The target was the AP2-like integrase N-terminal domain-containing protein from Pseudoflavonifractor sp. An85.

Target sequence: MAVMDGEGSVTWITVEYDIGNREWEARCEGRAFRYPLDRCASESTAARKALRERYHSEGLRVKVDRLESHKHHGRDLWDFKARFHVR

Starting nanobody, numbered sequentially along the chain: QVQLQESGGGLVQAGGSLRLSCAASGTISSIYRMGWYRQAPGKEREFVATIFSNGGTAYADSVKGRFTISRDNAKNTVYLQMNSLKPEDTAVYYCAVLADLNGRGNRADEYWGQGTQVTVSS

In silico complex, binder last:
């Protein structure tokens, strides 16, 4: 049973662009996921995919309610704060 | 480093109950969620239940209505109350904590206990 609350849950995803492999690397809750550039056009798409995939591996579905980003200066590295709920 | 100390496993008859506990200790900056997983012989480890820092919970379909996860934030301890146990619940139960130990930004890693055996006899 998924528990809904009024504010949802918060987590963080980091996304880095791996120039050498032409891939996004997204880390979410202790796991890393890689998405080739030709199948994932943006860092925010990589963050959403990683959050969903992290929970899907446990048989859980999530809805991403809000995603805020901060890009590190001079780096292909982003921090995302996600508000989401398990459904 | 974080250490996870599990307890409460054992042998129980079908229809019975057990309560598992897991205490997390060590240097911990923040805990994102705590949870339980299980692994039966010859099977892959599977998710059982998790509790988020805001108190929200989620359960595997196979245990909904029978198992309840809860926590004591003051002790960094998570509990799993297992009721109406079935032989198919027999497994090694692992505690897992998703935590940021050293404040290296907004990242969590997985930390795992050594496991506690639960055996449900028919």
């Amino acid at each position: 049973m998924a528990v809904m609350d009024g504010e949802g849950s918060v987590t963080w995803i980091t996304v880095e662009y791996d120039i050498g492999n032409r891939e996004w690397e997204a880390r979410c809750e202790g796991r890393a996921f890689r998405y080739p550039l030709d199948r994932c056009a943006s860092e925010s798409t990589a963050a959403r995919k990683a959050l969903r995939e992290r929970y899907h591996s446990e048989g859980l579905r999530v809805k991403v309610d809000r995603l805020e980003s901060h890009k590190h200066h001079g780096r292909d590295l982003w921090d995302f704060k996600a508000r989401f709920h398990v459904r | 480093q974080v250490q996870l100390q599990e307890s409460g496993g054992g042998l129980v008859q079908a229809g019975g109950s057990l309560r598992l506990s897991c205490a997390a200790s060590g240097t911990i900056s923040s805990i994102y969620r705590m949870g339980w997983y299980r692994q039966a012989p010859g099977k892959e480890r599977e998710f059982v239940a998790t509790i988020f820092s805001n108190g929200g919970t989620a359960y595997a379909d196979s245990v909904k209505g029978r198992f309840t996860i809860s926590r004591d934030n003051a002790k960094n301890t998570v509990y799993l109350q297992m009721n109406s146990l079935k032989p198919e619940d027999t497994a090694v139960y692992y505690c897992a904590v998703l935590a940021d130990l050293n404040g290296r930004g907004n990242r969590a890693d997985e930390y795992w206990g050594q496991g506690t055996q639960v055996t449900v006899s028919s």

Nothing was tested in the laboratory: all structures and effects on binding were computed predictions.

The first mutant carried Tyr32→Leu in CDR1, where the tyrosine had rested against target Trp12. The model expected binding to hold at about the starting level. The leucine left Trp12 and only grazed target Thr11 and Glu29. Binder Asn106 gained a hydrogen bond to target Asp79, while binder Glu110 stopped packing against target Arg31. The aromatic contact with Trp12 appeared dispensable, and the starting design remained the template.

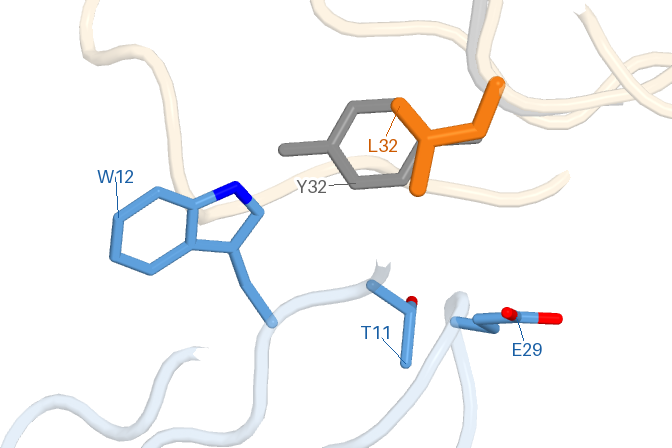
Tyr32→Leu beside target Thr11, Trp12 and Glu29, with the old side chain in gray, the new one in orange and target residues in blue. These views use one predicted model apiece and draw its polar contacts as dashes; the text goes by what most predictions agree on, which may be fewer bonds.

Asn54→Leu, in CDR2, replaced a residue that hydrogen-bonded to the backbone of target Gly8. According to the prediction, this mutant bound far worse than the template. The leucine lay against target Ser9 and Val10, and the binding pose shifted. New packing elsewhere came with the loss of salt bridges from binder Arg33 to target Glu58 and from binder Asp109 to target Arg27. The small amide probably helped position the nanobody through a bond that a leucine side chain cannot form.

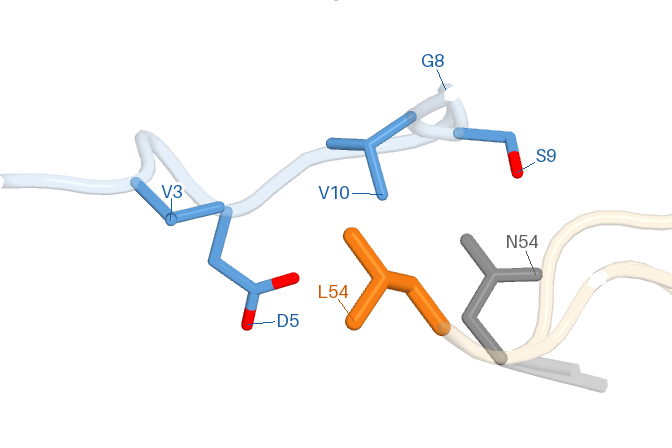
Asn54→Leu near target Gly8, Ser9 and Val10.

Arg33→Tyr altered a CDR1 residue that formed salt bridges with target Glu29 and Glu58. The arginine also packed against and hydrogen-bonded to target Tyr55, despite lying near the like-charged target Arg54. The model indicated a greatly weakened interface and could not place the mutant reliably. Tyrosine can pack and form hydrogen bonds, so the likeliest deficit was a long, positively charged side chain to span the glutamates.

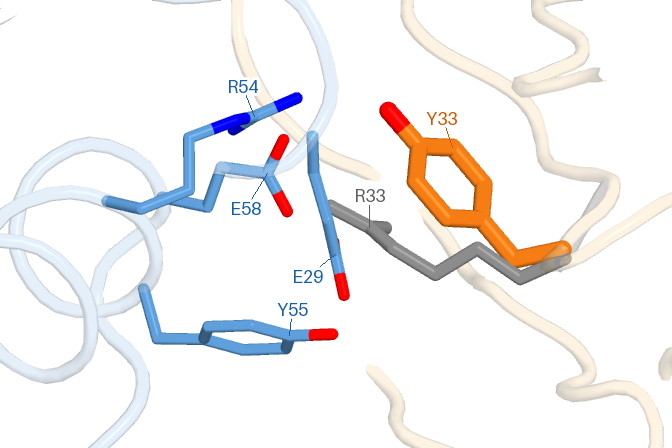
Arg33→Tyr laid onto the template's pose, with target Glu29, Arg54, Tyr55 and Glu58.

Asn106→Phe changed a CDR3 residue that lay against target Trp12. Relative to the template, predicted binding was essentially unchanged. The phenylalanine kept the Trp12 contact and also reached target Asp79, while the salt bridge between binder Asp109 and target Arg27 disappeared. The position evidently had room for a ring but drew no net benefit from it, and the edit was not retained.

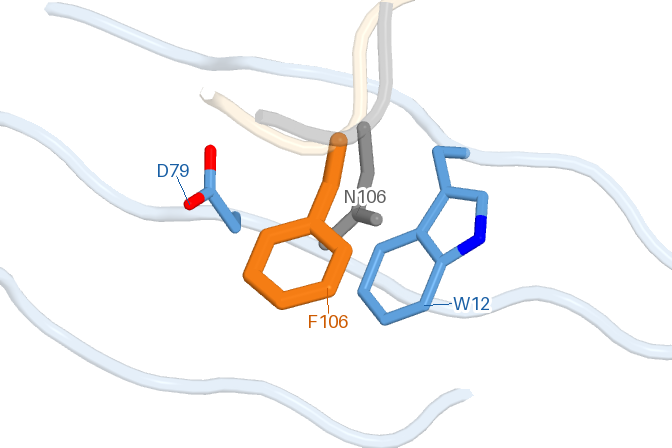
Asn106→Phe with target Trp12 and Asp79.

Phe52→Glu, in CDR2, replaced a ring that packed against target Tyr55, Phe84 and Val86. The computed effect on target engagement was a large reduction, and no dependable pose emerged. These target residues formed a mostly hydrophobic patch between a helix and a strand. A carboxylate placed there would give up the ring's packing and shed water without gaining a charged partner, which plausibly explained the result.

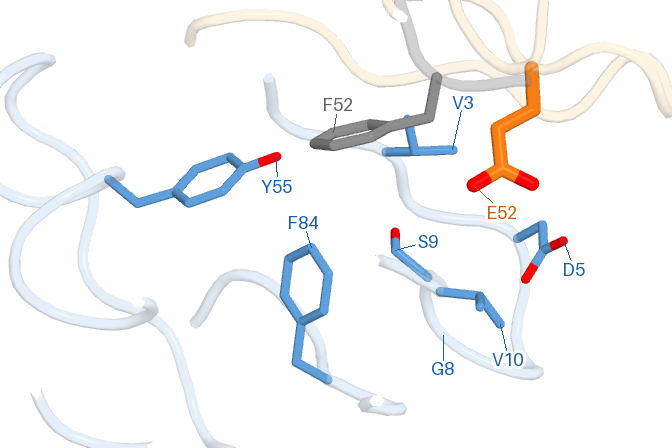
Phe52→Glu near target Ser9, Val10, Tyr55 and Phe84.

Asn54→Tyr again exchanged the asparagine bonded to the backbone of target Gly8. The change was predicted to hurt binding, though less than leucine had. The tyrosine lay against target Gly8 and Ser9 and hydrogen-bonded to Ser9, and binder Asn106 formed a hydrogen bond with target Asp79. However, binder Phe52 lost contact with target Phe84. A polar group may have partly replaced the amide, while the added bulk may have disturbed the neighboring hydrophobic contact.

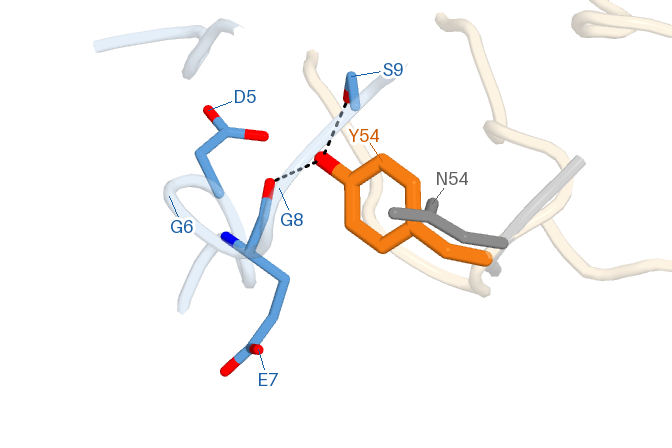
Asn54→Tyr beside target Glu7, Gly8 and Ser9.

Glu110→Asp shortened a CDR3 residue that packed against target Arg31 and formed salt bridges with both Arg31 and target Arg54. The model expected binding to fall sharply. The aspartate reached only Arg54. Binder Arg33 also lost its salt bridge to target Glu58 and its packing on target Tyr55, and binder Ala108 lost its backbone hydrogen bond to target Gly30. Because the charge was preserved, the result suggested that glutamate's extra methylene was needed to engage both arginines without straining nearby contacts.

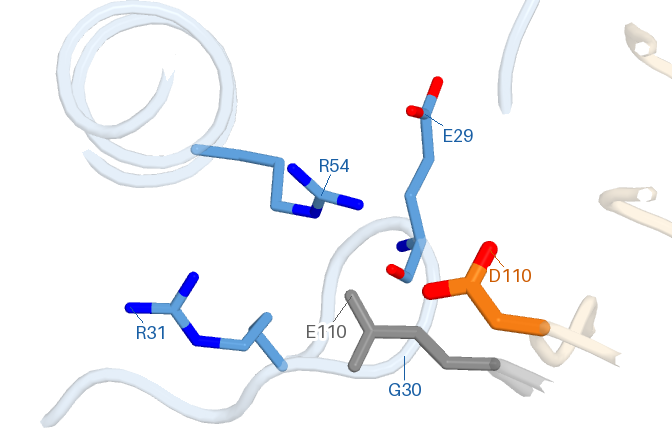
Glu110→Asp with target Glu29, Gly30, Arg31 and Arg54.

Phe52→Gly removed the side chain that covered target Tyr55, Phe84 and Val86. According to the prediction, the mutant bound much more weakly than the template, and its position on the target was uncertain. Glycine introduced no charge, so an unwelcome carboxylate could not be the whole explanation at this position. Both substitutions pointed to a need for the large hydrophobic ring, although glycine may also have loosened the loop.

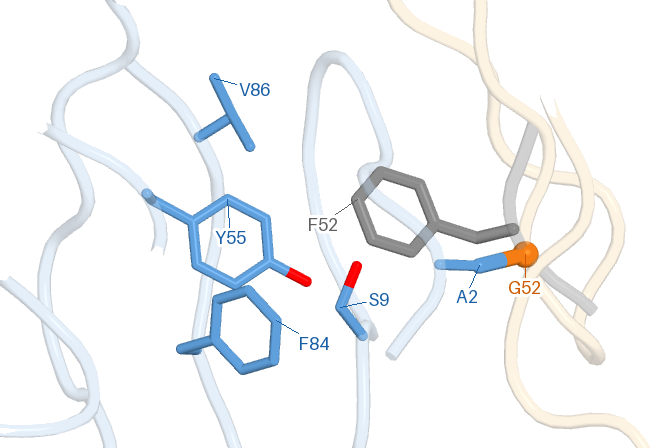
Phe52→Gly with target Ser9, Tyr55, Phe84 and Val86.

Tyr32→Lys put a long, charged side chain in place of the ring that touched target Trp12. The model indicated a weaker interface. The lysine only brushed target Val10 and Thr11. Framework Tyr37 of the binder gained a hydrogen bond to target Arg31, but binder Phe47 came away from target Leu60, and binder Phe52 from target Phe84 and Val86. Since leucine had given up Trp12 without penalty, this lost hydrophobic packing was the more likely cause.

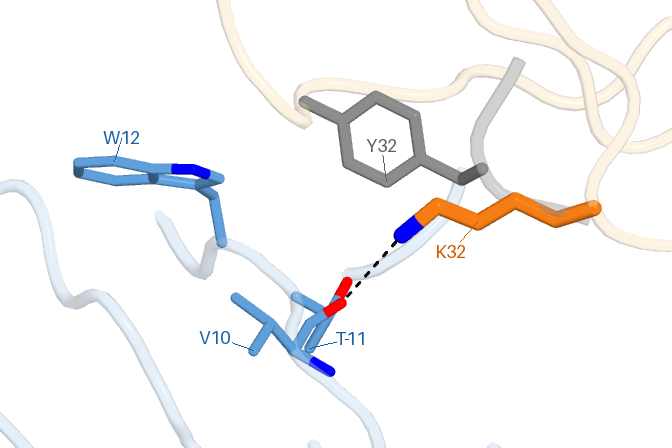
Tyr32→Lys near target Val10, Thr11 and Trp12.

Ala58→Gly removed a CDR2 methyl group that sat against target Leu60. Relative to the template, predicted binding deteriorated. The glycine made only marginal contact with Leu60. Farther away, binder Asp109 lost its salt bridge to target Arg27, and binder Glu110 its packing against target Arg31. Even this small side chain seemed to help seat the nanobody, either by covering the leucine or by restraining the backbone.

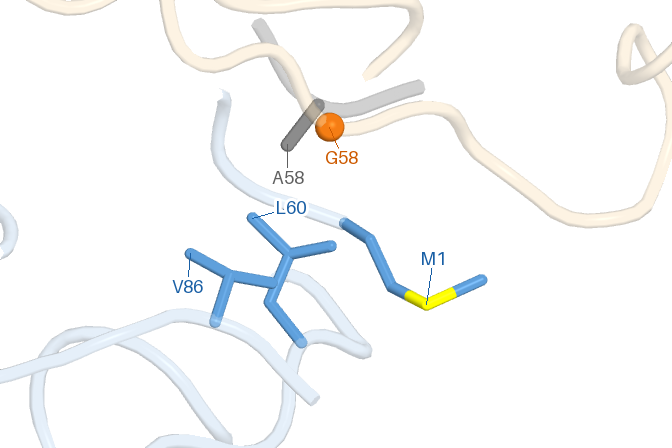
Ala58→Gly with target Met1, Leu60 and Val86.

Tyr32→Val substituted a small, branched side chain for the ring resting on target Trp12. The computed effect on target engagement was an improvement, and this mutant became the template. The valine made only glancing contacts with target Val10, Thr11 and Glu29, and the salt bridge from binder Asp109 to target Arg27 was lost, so the contacts did not explain the gain. Given the leucine and lysine results, a compact, uncharged residue may simply have fitted best next to binder Arg33.

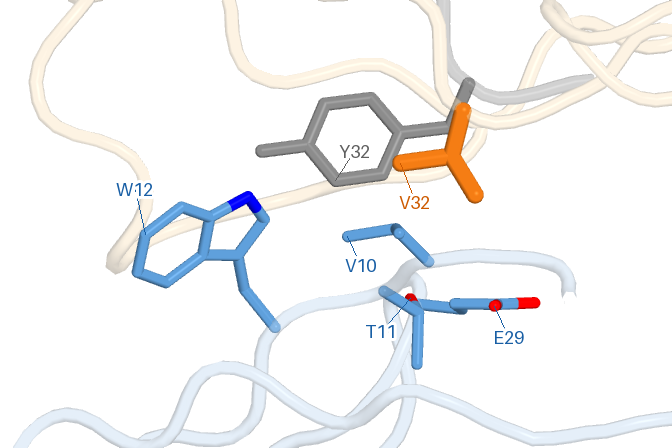
Tyr32→Val with target Val10, Thr11, Trp12 and Glu29.

Leu98→Phe, made on the Val32 template, enlarged a CDR3 residue that lay against target Glu29. The change was predicted to help binding and was carried forward with Val32 as the new template. The phenylalanine kept the Glu29 contact, and binder Ala108 gained a backbone-to-backbone hydrogen bond with that same target residue. The broader, more rigid side chain may have settled CDR3 against the target loop containing Glu29 and Gly30, bringing the main chains into register.

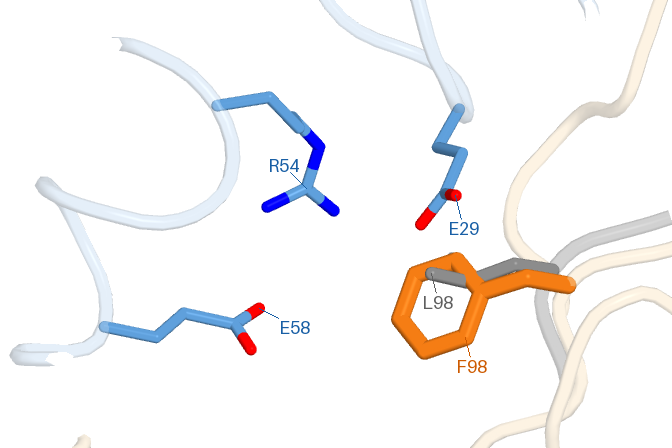
Leu98→Phe near target Glu29, Arg54 and Glu58.

Asp109→Thr changed a CDR3 residue that, in the updated template, only skimmed target Arg27, Glu29 and Gly30. The model expected binding to fall. The threonine had no stable contact with the target. The backbone bond between binder Ala108 and target Glu29 was lost, as was the packing of binder Asn106 on target Asp79, and new contacts by binder Val32, Ala58 and Asp100 did not compensate. The aspartate may have mattered through the shape of the loop or through a looser attraction to Arg27.

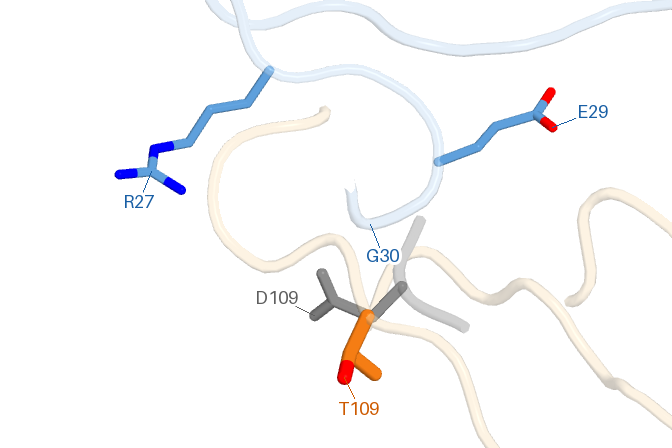
Asp109→Thr with target Arg27, Glu29 and Gly30.

Asp109→Leu placed a nonpolar side chain at the same site on the fringe of target Arg27, Glu29 and Gly30. According to the prediction, the mutant bound far worse than the template. The leucine found no lasting partner. Binder Ala108 packed against target Glu29 but no longer hydrogen-bonded to its backbone, and binder Phe98 left Glu29, while binder Val32 touched it. A hydrophobic residue probably suited these charged surroundings poorly and rearranged the loop.

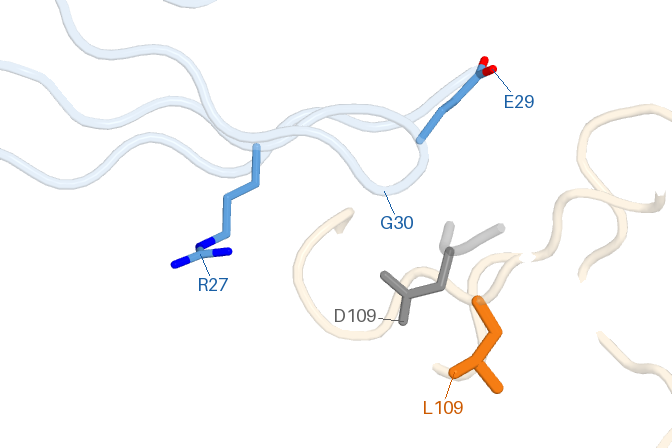
Asp109→Leu with target Arg27, Glu29 and Gly30.

Asn106→Asp introduced a negative charge at a residue that, in this template, rested against target Asp79. The model indicated that the edit weakened the interface. The new aspartate made no persistent contact with the target, although binder Asp100 came to lie against target Trp12. Asparagine and aspartate are almost the same size, so repulsion from Asp79 was the simplest interpretation.

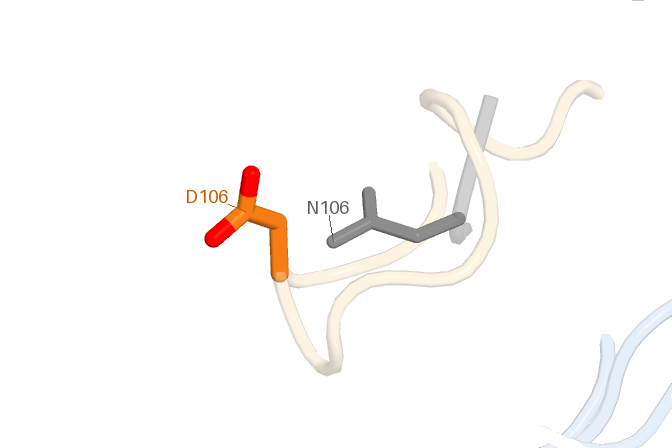
Asn106→Asp, with the template laid onto the mutant's pose and no target residue close enough to be drawn.

Asn106→Ser replaced the same neighbor of target Asp79 with a smaller, neutral residue. Predicted binding stayed about level with the template, which was kept. The serine had no regular contact with the target, and no other contacts changed. Together with the earlier phenylalanine result, this suggested that the Asp79 contact contributed little and that aspartate had been penalized for its charge.

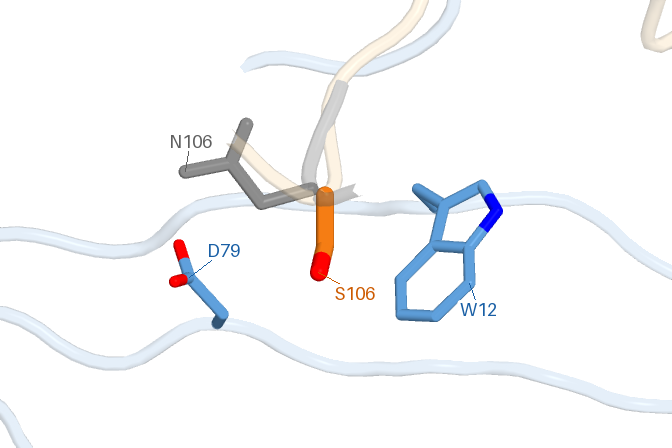
Asn106→Ser near target Trp12 and Asp79.

Asp109→Val exchanged the aspartate lightly touching target Arg27, Glu29 and Gly30 for a short, branched hydrophobe. The computed effect on target engagement was a steep decline. The valine did not engage the target consistently, and binder Ala108 lost its backbone bonds to both Glu29 and Gly30, despite added packing by binder Arg33 and Ala58. All substitutions at position 109 had broken the bond to Glu29, consistent with a role in shaping CDR3. The milder loss with threonine, which is similar to valine in shape, suggested that polarity also counted.

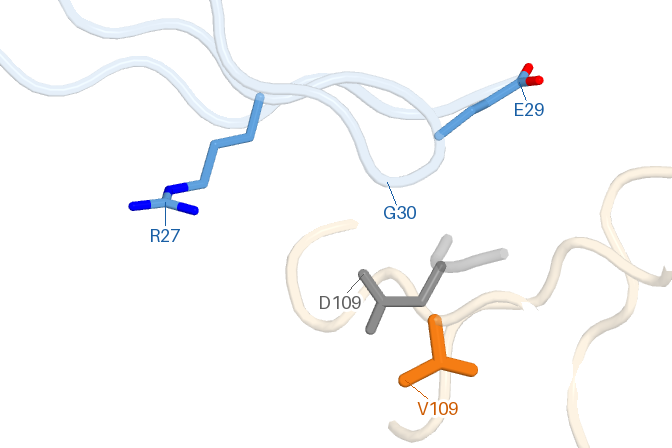
Asp109→Val with target Arg27, Glu29 and Gly30.

Arg33→Gln put a neutral amide in place of the arginine that bridged target Glu29 and Glu58 and contacted target Tyr55. The change was predicted to hurt binding severely, and the model could not settle on a pose. Glutamine is flexible and can form hydrogen bonds, but it is shorter than arginine and uncharged. As with tyrosine, the loss of the salt bridges probably outweighed any relief of repulsion from target Arg54.

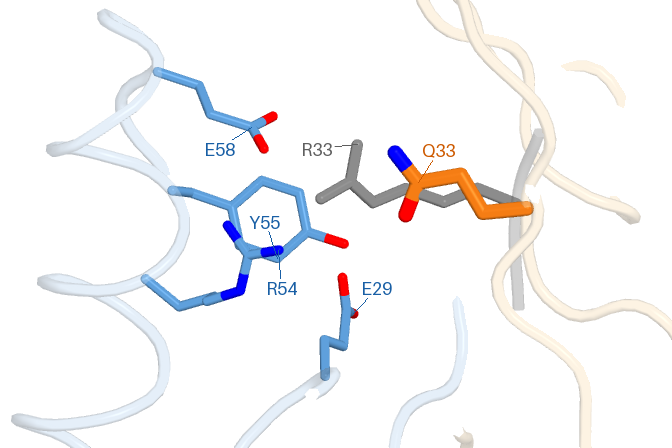
Arg33→Gln laid onto the template's pose, with target Glu29, Arg54, Tyr55 and Glu58.

The best design overall combined Tyr32→Val and Leu98→Phe. It was predicted to bind far better than the starting nanobody, and its interface was modelled with confidence.

Final sequence: QVQLQESGGGLVQAGGSLRLSCAASGTISSIVRMGWYRQAPGKEREFVATIFSNGGTAYADSVKGRFTISRDNAKNTVYLQMNSLKPEDTAVYYCAVFADLNGRGNRADEYWGQGTQVTVSS

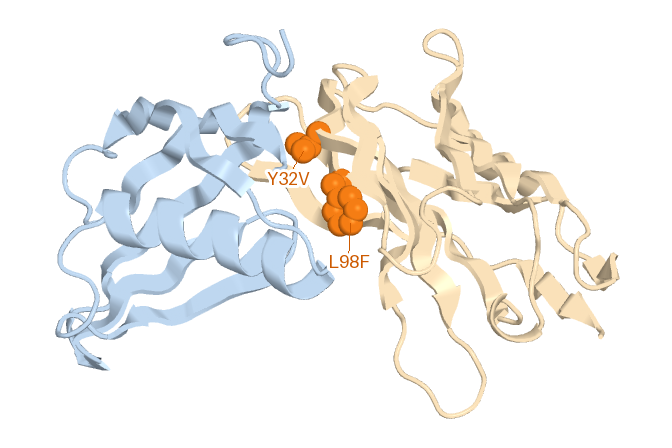
The final complex, with the target in pale blue, the binder in pale orange and the side chains that differ from the start, Val32 and Phe98, as orange spheres.

The predictions favored a binder with complementary charges of sufficient reach and a large hydrophobic anchor. Binder Arg33 paired with target Glu29 and Glu58, binder Glu110 spanned target Arg31 and Arg54, and binder Phe52 covered target Tyr55, Phe84 and Val86. Around these, the model preferred a small amide at binder position 54 for the backbone of target Gly8, and alanine over glycine at 58 against target Leu60. Framework Tyr37 and Phe47 of the binder also contacted target Glu58, and Phe47 reached Leu60, but neither was varied.

The predicted gains came from a compact hydrophobic residue at binder position 32 and an aromatic one at 98. In CDR3, the predictions favored keeping the backbone of binder Ala108 bonded to target Glu29 and Gly30, and keeping Asp109 despite its sparse contacts. Binder position 106 accepted neutral residues both large and small. The changes to avoid in the binder were removing the charge at 33 or the ring at 52, shortening the acid at 110, adding bulk at 54, and placing lysine at 32, a negative charge at 106 or a hydrophobic residue at 109.